The target was TNF receptor-associated factor 6-A-like from Hydra vulgaris.

Target sequence: MESLDAEKFGGFDVHFLQELSDDHECPICKLALRKPILTKCGHRLCLSCSEEMRKRKNGVLVCPLDNTNLKPEQTFRDKAIERAVLQLKVKCNNFLKSCQWTGELKRIDV

Starting nanobody, numbered sequentially along the chain: QVQLQESGGGLVQPGGSLRLSCAASGTYFGIFAQGWYRQAPGKERELVASISFYGTEKYAESVEGRFTISRDNVKNTLYLQMNSLKPEDTAMYYCRDYFLGSWGQGTQVTVSS

Folding the sequences together gives this model.
């Protein structure tokens, strides 16, 4: 079950009612952006994905879409995109076709 | 740097099956997303299937229902099961690790009657 829990690594693994826009998908984990950052080169990543890349690449974040090297001051939390993603309509994972719930992503744990 | 190597390609008749494998030697394989791409002569490389960080699969419309992506995190291996193959599936197939930005060397799949 997907959660808004801050401990989750990577993006949201949920089923959206609408096609997920490329602007709302993290290119590293291929999931809907969770706590997105905006890079100076105009791309978005999940915060946890960017932190893991820096951890494993000796402090270096490289944009996976255009190979731009990104210093920490060249990335910014993108609260507007975060709100937009949380407002997208999702349905519960249909494990045995028994769940019919739909709603905004921000309400998935309510 | 993680080294990726594809295998399992070959010549097969229409309707046949192949299973592609992509082996990796790095400790980071399987932590993030991976995918399979293909490139036919004179065409751009296109996404065939991807598997997300948590295991969610996505497929190109042209292969949905016929191909299955999977991975084995114990063996650090990514797979593509290809069933009901058609001549238009003929291409060089590449695996990719999205975290590392790495491509494999490719494995040729040829579907010919």
């Amino acid at each position: 079950m997907e959660s808004l829990d801050a401990e989750k690594f990577g993006g949201f693994d949920v089923h959206f009612l609408q096609e997920l826009s490329d602007d709302h998908e993290c290119p590293i984990c291929k999931l809907a952006l969770r706590k997105p950052i905006l890079t100076k080169c105009g791309h978005r990543l999940c915060l946890s994905c960017s932190e893991e890349m820096r951890k494993r690449k000796n402090g270096v974040l490289v944009c996976p879409l255009d190979n731009t090297n990104l210093k920490p001051e060249q990335t910014f939390r993108d609260k507007a995109i975060e709100r937009a993603v949380l407002q997208l309509k999702v349905k519960c994972n249909n494990f045995l076709k028994s769940c019919q719930w739909t709603g905004e992503l921000k309400r998935i744990d309510v | 740097q993680v080294q990726l190597q594809e295998s399992g390609g070959g010549l097969v008749q229409p309707g046949g099956s192949l299973r592609l494998s992509c082996a990796a030697s790095g400790t980071y394989f399987g932590i993030f997303a991976q995918g399979w791409y293909r490139q036919a002569p004179g065409k751009e490389r296109e996404l065939v299937a991807s598997i997300s960080f948590y295991g969610t699969e996505k497929y190109a419309e042209s292969v949905e229902g016929r191909f299955t992506i999977s991975r084995d995190n114990v063996k650090n291996t990514l797979y593509l099961q290809m069933n009901s193959l058609k001549p238009e599936d003929t291409a060089m197939y590449y695996c990719r690790d999205y975290f590392l930005g790495s491509w494999g060397q490719g494995t040729q799949v040829t579907v010919s009657s």

All structures and effects on binding were computed, and none was tested by experiment.

The first variant combined A33T, F53I and Y98F. In the binder, A33 had rested against target C29 and K30, F53 against F9 and C29, and Y98 against I28 and K30. The substitutions were expected to lower affinity. No reliable bound structure emerged, so the starting design remained the running best.

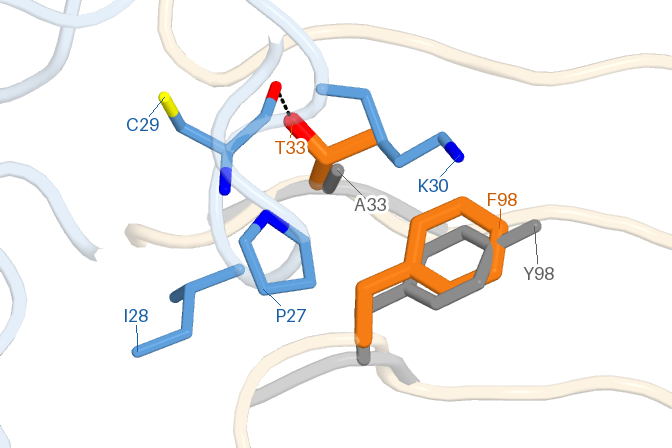
Binder Y98F and A33T near target I28, C29 and K30, with old side chains gray, new ones orange and target residues blue. Here and below, any dashes link polar atoms that lie close in one sampled model; only those that persist from model to model count as bonds in the text.

K58N, R96M and F99Q altered a salt bridge to target E25, a glancing contact with P64, and a ring lying against I28, E52, M53 and R56, respectively. In the predictions, they seemed to leave affinity lower. The binder could not be placed with confidence; losing the charge pair or the hydrophobic ring may have contributed.

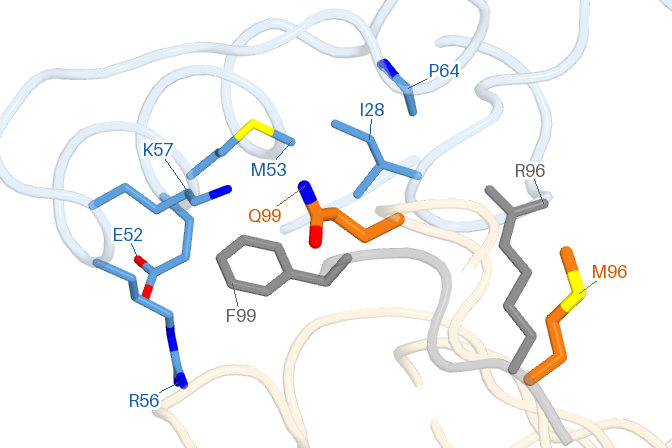
Binder F99Q and R96M near target I28, M53, R56 and P64.

Y54R replaced a CDR2 tyrosine that touched target K8, D13 and L31 and hydrogen-bonded to the F9 backbone. Predicted binding moved upward, and the variant became the running best. Arginine kept all but the K8 contact, while binder F53 reached target L31 and binder Y28 bonded to the target's R56 backbone. A positive side chain probably suited the acidic D13 nearby.

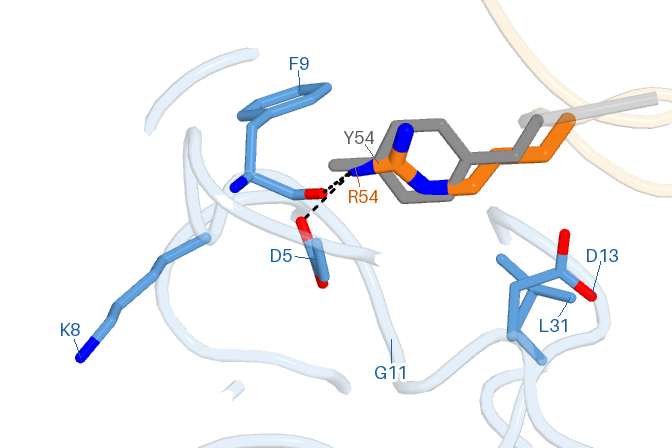
Binder Y54R near target K8, F9, D13 and L31.

Y98E changed the CDR3 ring that lay against target I28 and K30. Modelled binding deteriorated, and the variant was dropped. Its placement was uncertain, but the result suggested that covering I28 and the hydrocarbon stem of K30 mattered more than offering the lysine an opposite charge.

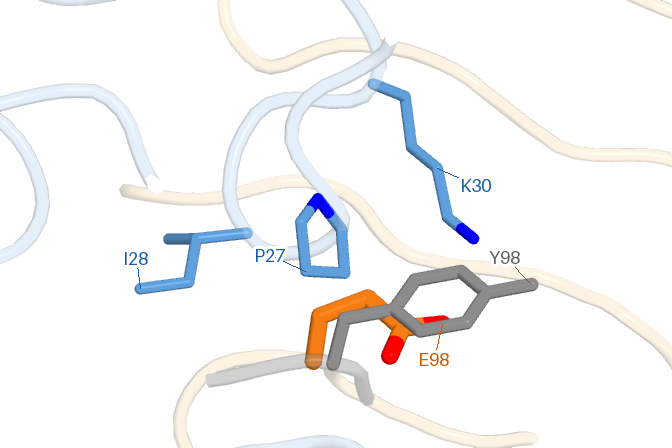
Binder Y98E near target P27, I28 and K30.

A33Y, S52L and T56N came next. Binder A33 had contacted target C29, K30 and the I28 backbone, S52 had touched K30 and L31, and T56 had hydrogen-bonded to D13. Affinity was estimated to be far lower than that of the running best, which was retained. No dependable complex was obtained, perhaps because bulky residues crowded a close-fitting target loop.

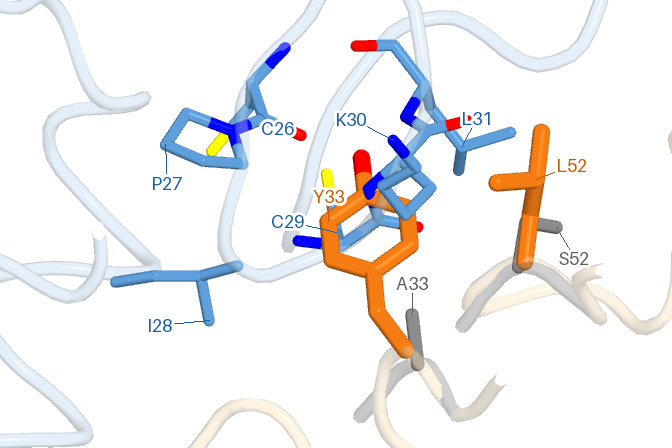
Binder A33Y and S52L, laid onto the earlier design's pose, near target I28 to L31.

Y28S, S52N, F53I and L100W were made together. Binder Y28 had engaged target R56, S52 had met K30 and L31, F53 had lain against F9, C29 and L31, and L100 had grazed K57. The set was expected to raise affinity greatly and was carried forward. N52 and I53 preserved the earlier contacts, including a backbone hydrogen bond from position 53 to target C29, and W100 settled against K57. Binder S28 lost its hold on the target, and F32 left target E52. The broad indole against a lysine stem was a plausible gain, although no substitution was isolated.

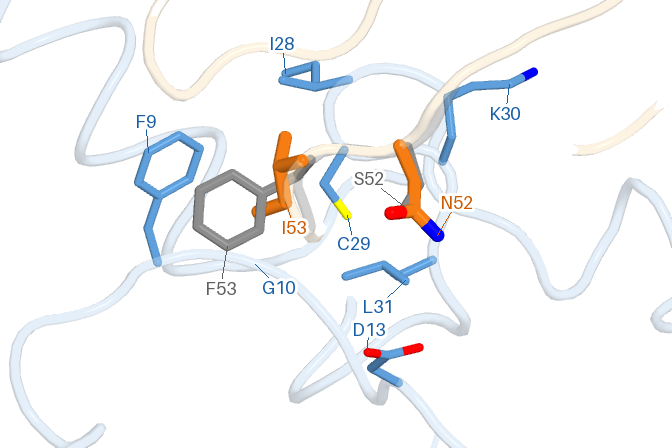
Binder F53I and S52N near target F9, C29, K30 and L31.

In the variant with I31Y, N52D, T56D and R96Q, the original residues had touched target F9, K30 and L31, the edge of D13, and the P64 backbone, respectively. It seemed to leave predicted affinity much lower and was discarded. Y31 and Q96 made no lasting contact. D52 kept its neighbours, but D56 sat near target D13, where like charges probably repelled.

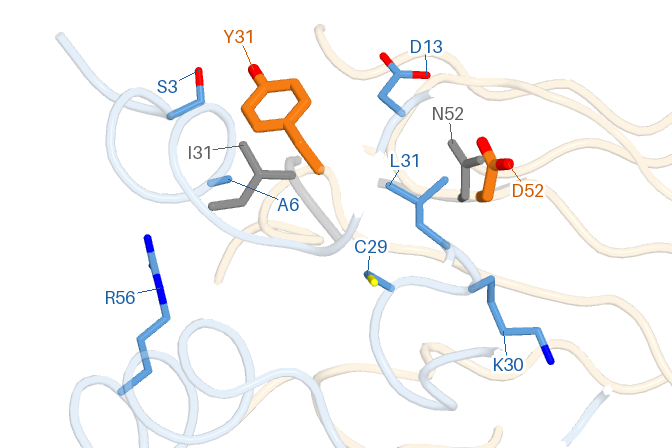
Binder N52D and I31Y near target A6, D13, K30 and L31.

S50F, Y98R and F99Y changed a serine that brushed target K30 and the adjacent rings covering I28, K30, E52, M53 and R56. Computed binding moved sharply downward, leaving the running best in place. Without a trustworthy structure, added bulk at position 50 and a positive charge near target K30 remained only possible causes.

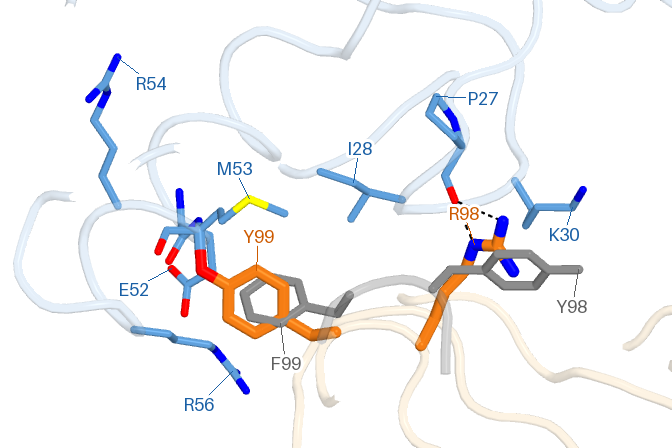
Binder F99Y and Y98R near target I28, K30, M53 and R56.

F32S, S50T and F99L followed. Binder F32 had leaned on target F9 and R56, S50 had skimmed K30, and F99 had spanned I28, E52, M53 and R56. Predicted binding deteriorated, and the set was not kept. S32 only grazed I28, T50 had no stable partner, and L99 retained just I28 and M53. New contacts from binder I31, A33 and W100 apparently could not make up for the missing rings.

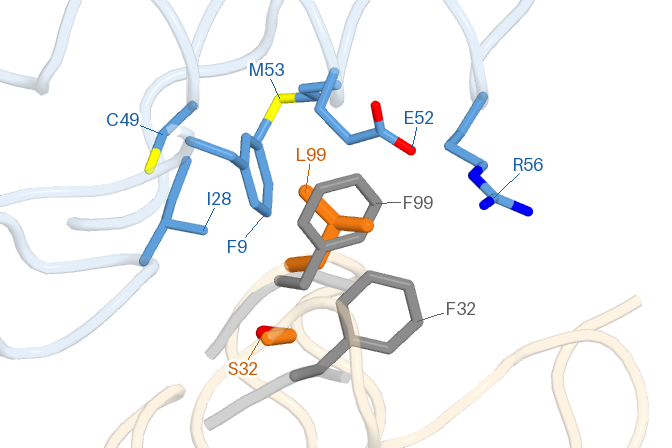
Binder F99L and F32S near target F9, I28, M53 and R56.

F99L was then made alone, at the ring lying on target I28, E52, M53 and R56. Its affinity was estimated to be lower than that of the running best, and phenylalanine stayed. Leucine lost E52, and although binder F32 and W100 gained contacts, binder R54 approached the like-charged target R34. Hydrophobicity alone seemed insufficient where a flat ring could cover more of the helix.

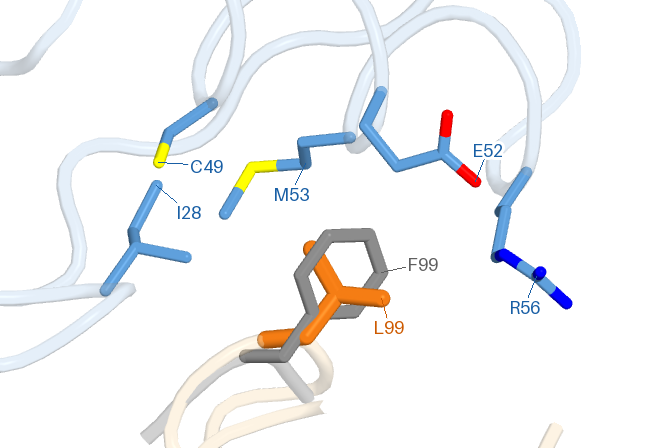
Binder F99L near target I28, E52, M53 and R56.

I31F, S50N, N52D and F99I altered the binder's contacts with target F9, with K30 and L31, and with the patch formed by I28, E52, M53 and R56. They were expected to lower affinity and were set aside. F31 exchanged F9 for a faint contact with R56, N50 still skimmed K30, and I99 lost R56. D52 lay near target D13, so repulsion may have helped to offset new packing by binder F32 and W100.

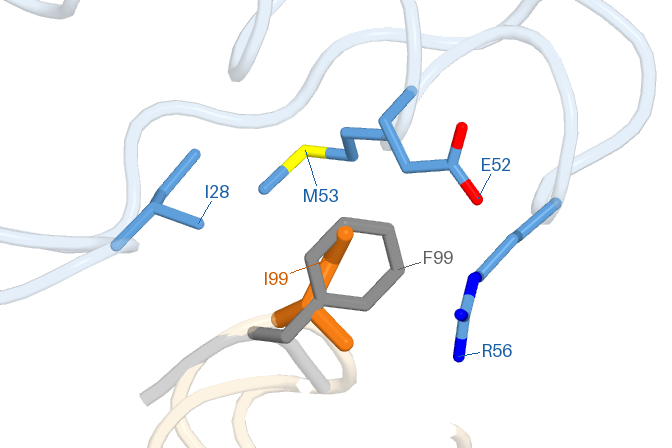
Binder F99I near target I28, E52, M53 and R56.

F32L, K58N and Y98L replaced the ring against target F9 and R56, the salt bridge to E25, and the ring against I28 and K30. The modelling suggested that they left affinity far lower, and none was retained. No credible binding arrangement was found, so the costs of losing the rings and the charge could not be separated.

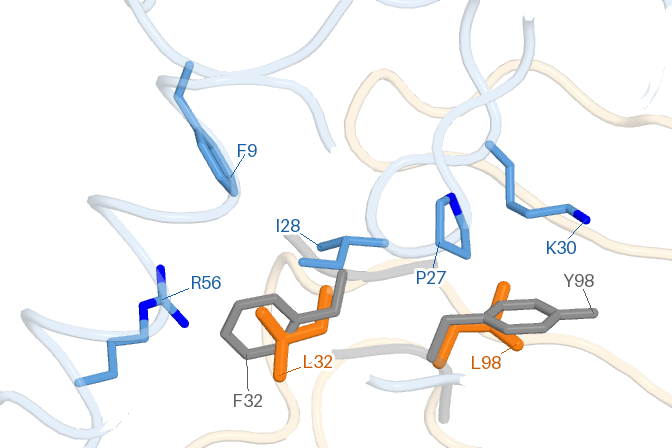
Binder Y98L and F32L near target F9, I28, K30 and R56.

I53V, R54T and F99I came together. Binder I53 had contacted target F9, C29 and L31, R54 had touched D13, L31 and the F9 backbone, and F99 had covered the patch around M53. Predicted binding fell steeply, and the running best stood. Valine preserved its contacts, but T54 gave up F9 and L31 while hydrogen-bonding to D13, and I99 again ceded target R56 to binder W100. Shorter reach at positions 54 and 99 was a likely cause.

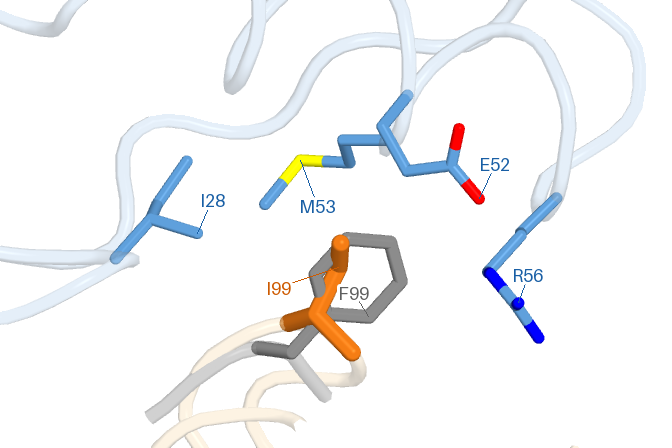
Binder F99I near target I28, E52, M53 and R56.

Of the binder residues changed by F29I, I31G and E57P, only I31 had steadily touched the target, at F9. Modelled binding improved, and this variant became the running best. G31 lightly met A6 and F9, while I29 and P57 had no regular partners. Binder F99 gained target F9 and a backbone hydrogen bond to K57, and W100 reached R56. Glycine may have made room, or proline stiffened CDR2, but the contacts did not establish which substitution helped.

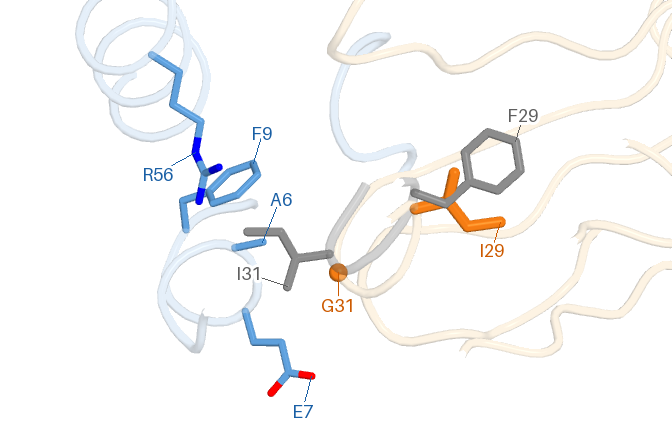
Binder I31G and F29I near target A6, F9 and R56.

F99Y added a hydroxyl to the ring that now touched target F9, I28, E52, M53 and R56. Affinity was estimated to be lower than that of the running best, which stayed. Tyrosine hydrogen-bonded to the E52 backbone but lost F9, I28 and the K57 bond, and binder W100 left target R56. Satisfying the hydroxyl probably drew the ring from its hydrophobic seat.

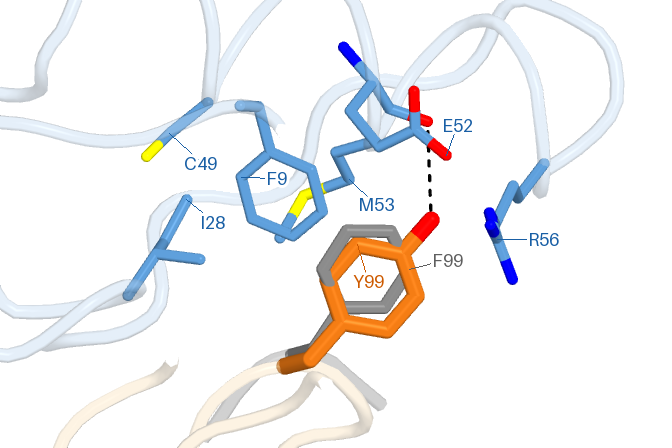
Binder F99Y near target F9, I28, E52, M53 and R56.

S50G, I53Y, R96K and F99L changed residues that had met target K30, the F9, C29 and L31 cluster, the P64 backbone, and the patch around M53, respectively. They were expected to lower affinity substantially and were not adopted. Y53 added target G10, but G50 and K96 had no steady partners, and L99 held only I28 and M53. The CDR3 losses probably outweighed the gain.

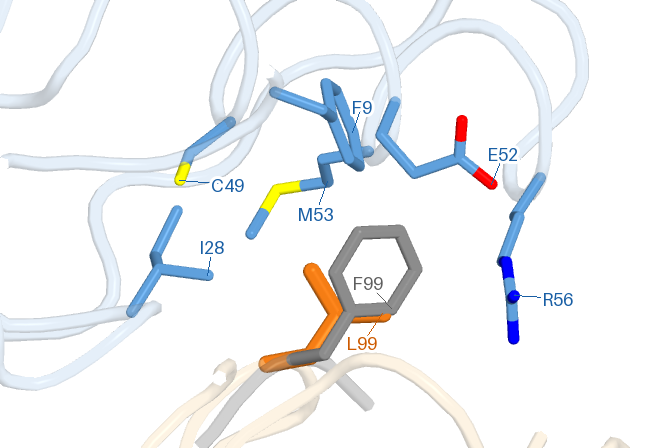
Binder F99L near target F9, I28, M53 and R56.

G31S, N52D, R54L and F99L were also combined. Binder G31 had grazed target A6 and F9, N52 had touched K30 and L31, R54 had bonded to the E7 and F9 backbone, and F99 had covered the M53 patch. Predicted affinity appeared much lower, and the variant was dropped. S31 brushed F9 and R56, and D52 kept its contacts. L54 still touched D13 and L31 but could not supply arginine's hydrogen bonds, which, with L99 again confined to I28 and M53, probably explained the decline.

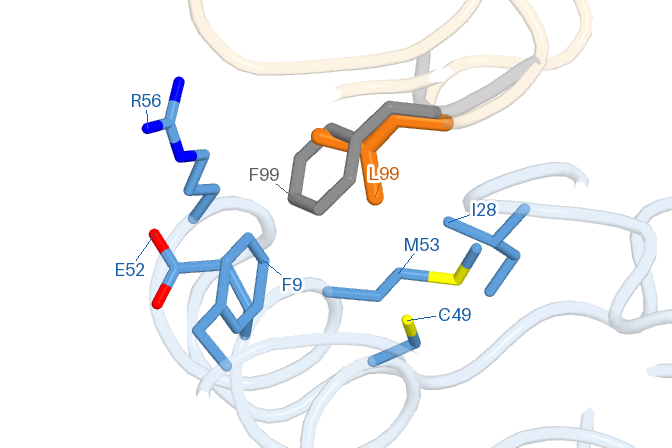
Binder F99L near target F9, I28, M53 and R56.

R54H, Y98F, F99Y and W100Y altered the backbone bonds to target E7 and F9 and the CDR3 rings extending from I28 and K30 across M53 to R56 and K57. Computed binding moved strongly downward, and the set was discarded. F98 kept its contacts, but H54 lost the backbone bonds and Y100 only skimmed R56 and K57. Y99 hydrogen-bonded to E52 and R56 yet again left I28, suggesting that new polar bonds did not repay lost packing.

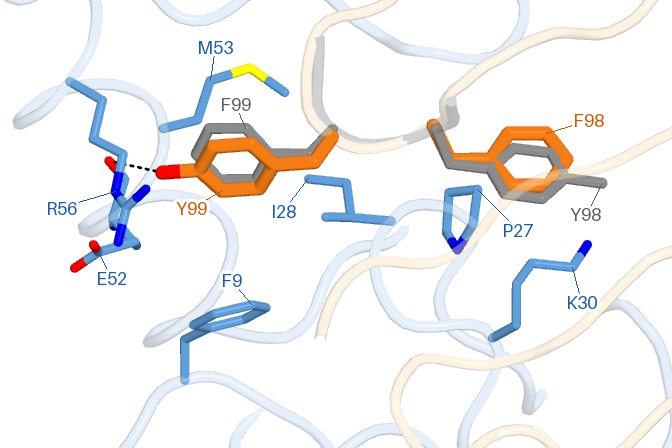
Binder F99Y and Y98F near target I28, K30, E52, M53 and R56.

The best design overall carried Y28S, F29I, I31G, S52N, F53I, Y54R, E57P and L100W. Its interface was modelled with confidence, and it was predicted to bind far better than the starting nanobody.

Final sequence: QVQLQESGGGLVQPGGSLRLSCAASGTSIGGFAQGWYRQAPGKERELVASINIRGTPKYAESVEGRFTISRDNVKNTLYLQMNSLKPEDTAMYYCRDYFWGSWGQGTQVTVSS

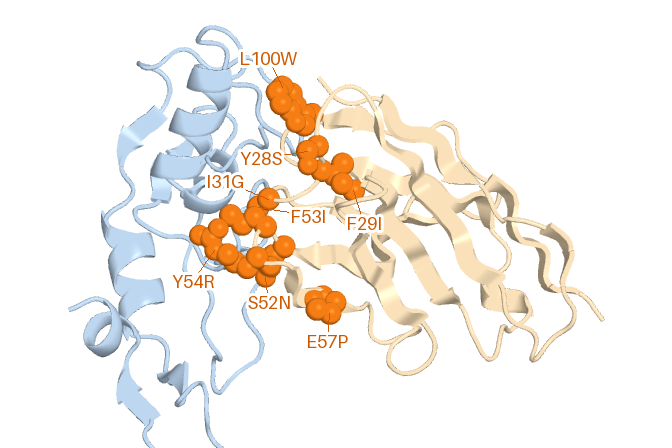
The whole final complex, with the target pale blue, the binder pale orange and side chains that differ from the start shown as orange spheres.

The predictions favored an aromatic CDR3, with Y98 against target I28 and K30, W100 along R56 and K57, and F99 on the patch formed by F9, I28, E52, M53 and R56. Position 99 had the clearest evidence, since leucine and tyrosine each weakened predicted binding alone, as glutamate did at position 98. In CDR2 they favored R54, long enough to reach the target's E7 and F9 backbone beside acidic D13.

The remaining preferences rested on combined substitutions and were less certain. They included a small A33, a neutral N52 and a hydrophobic I53 against the target's C29 to L31 loop, and F32 against A6, F9 and R56. Binder K58 paired with target E25, and binder R96 bonded to the P64 backbone. The predictions argued against acidic residues near target D13, bulky residues at binder positions 33 and 50, and trading ring packing for an extra hydrogen bond.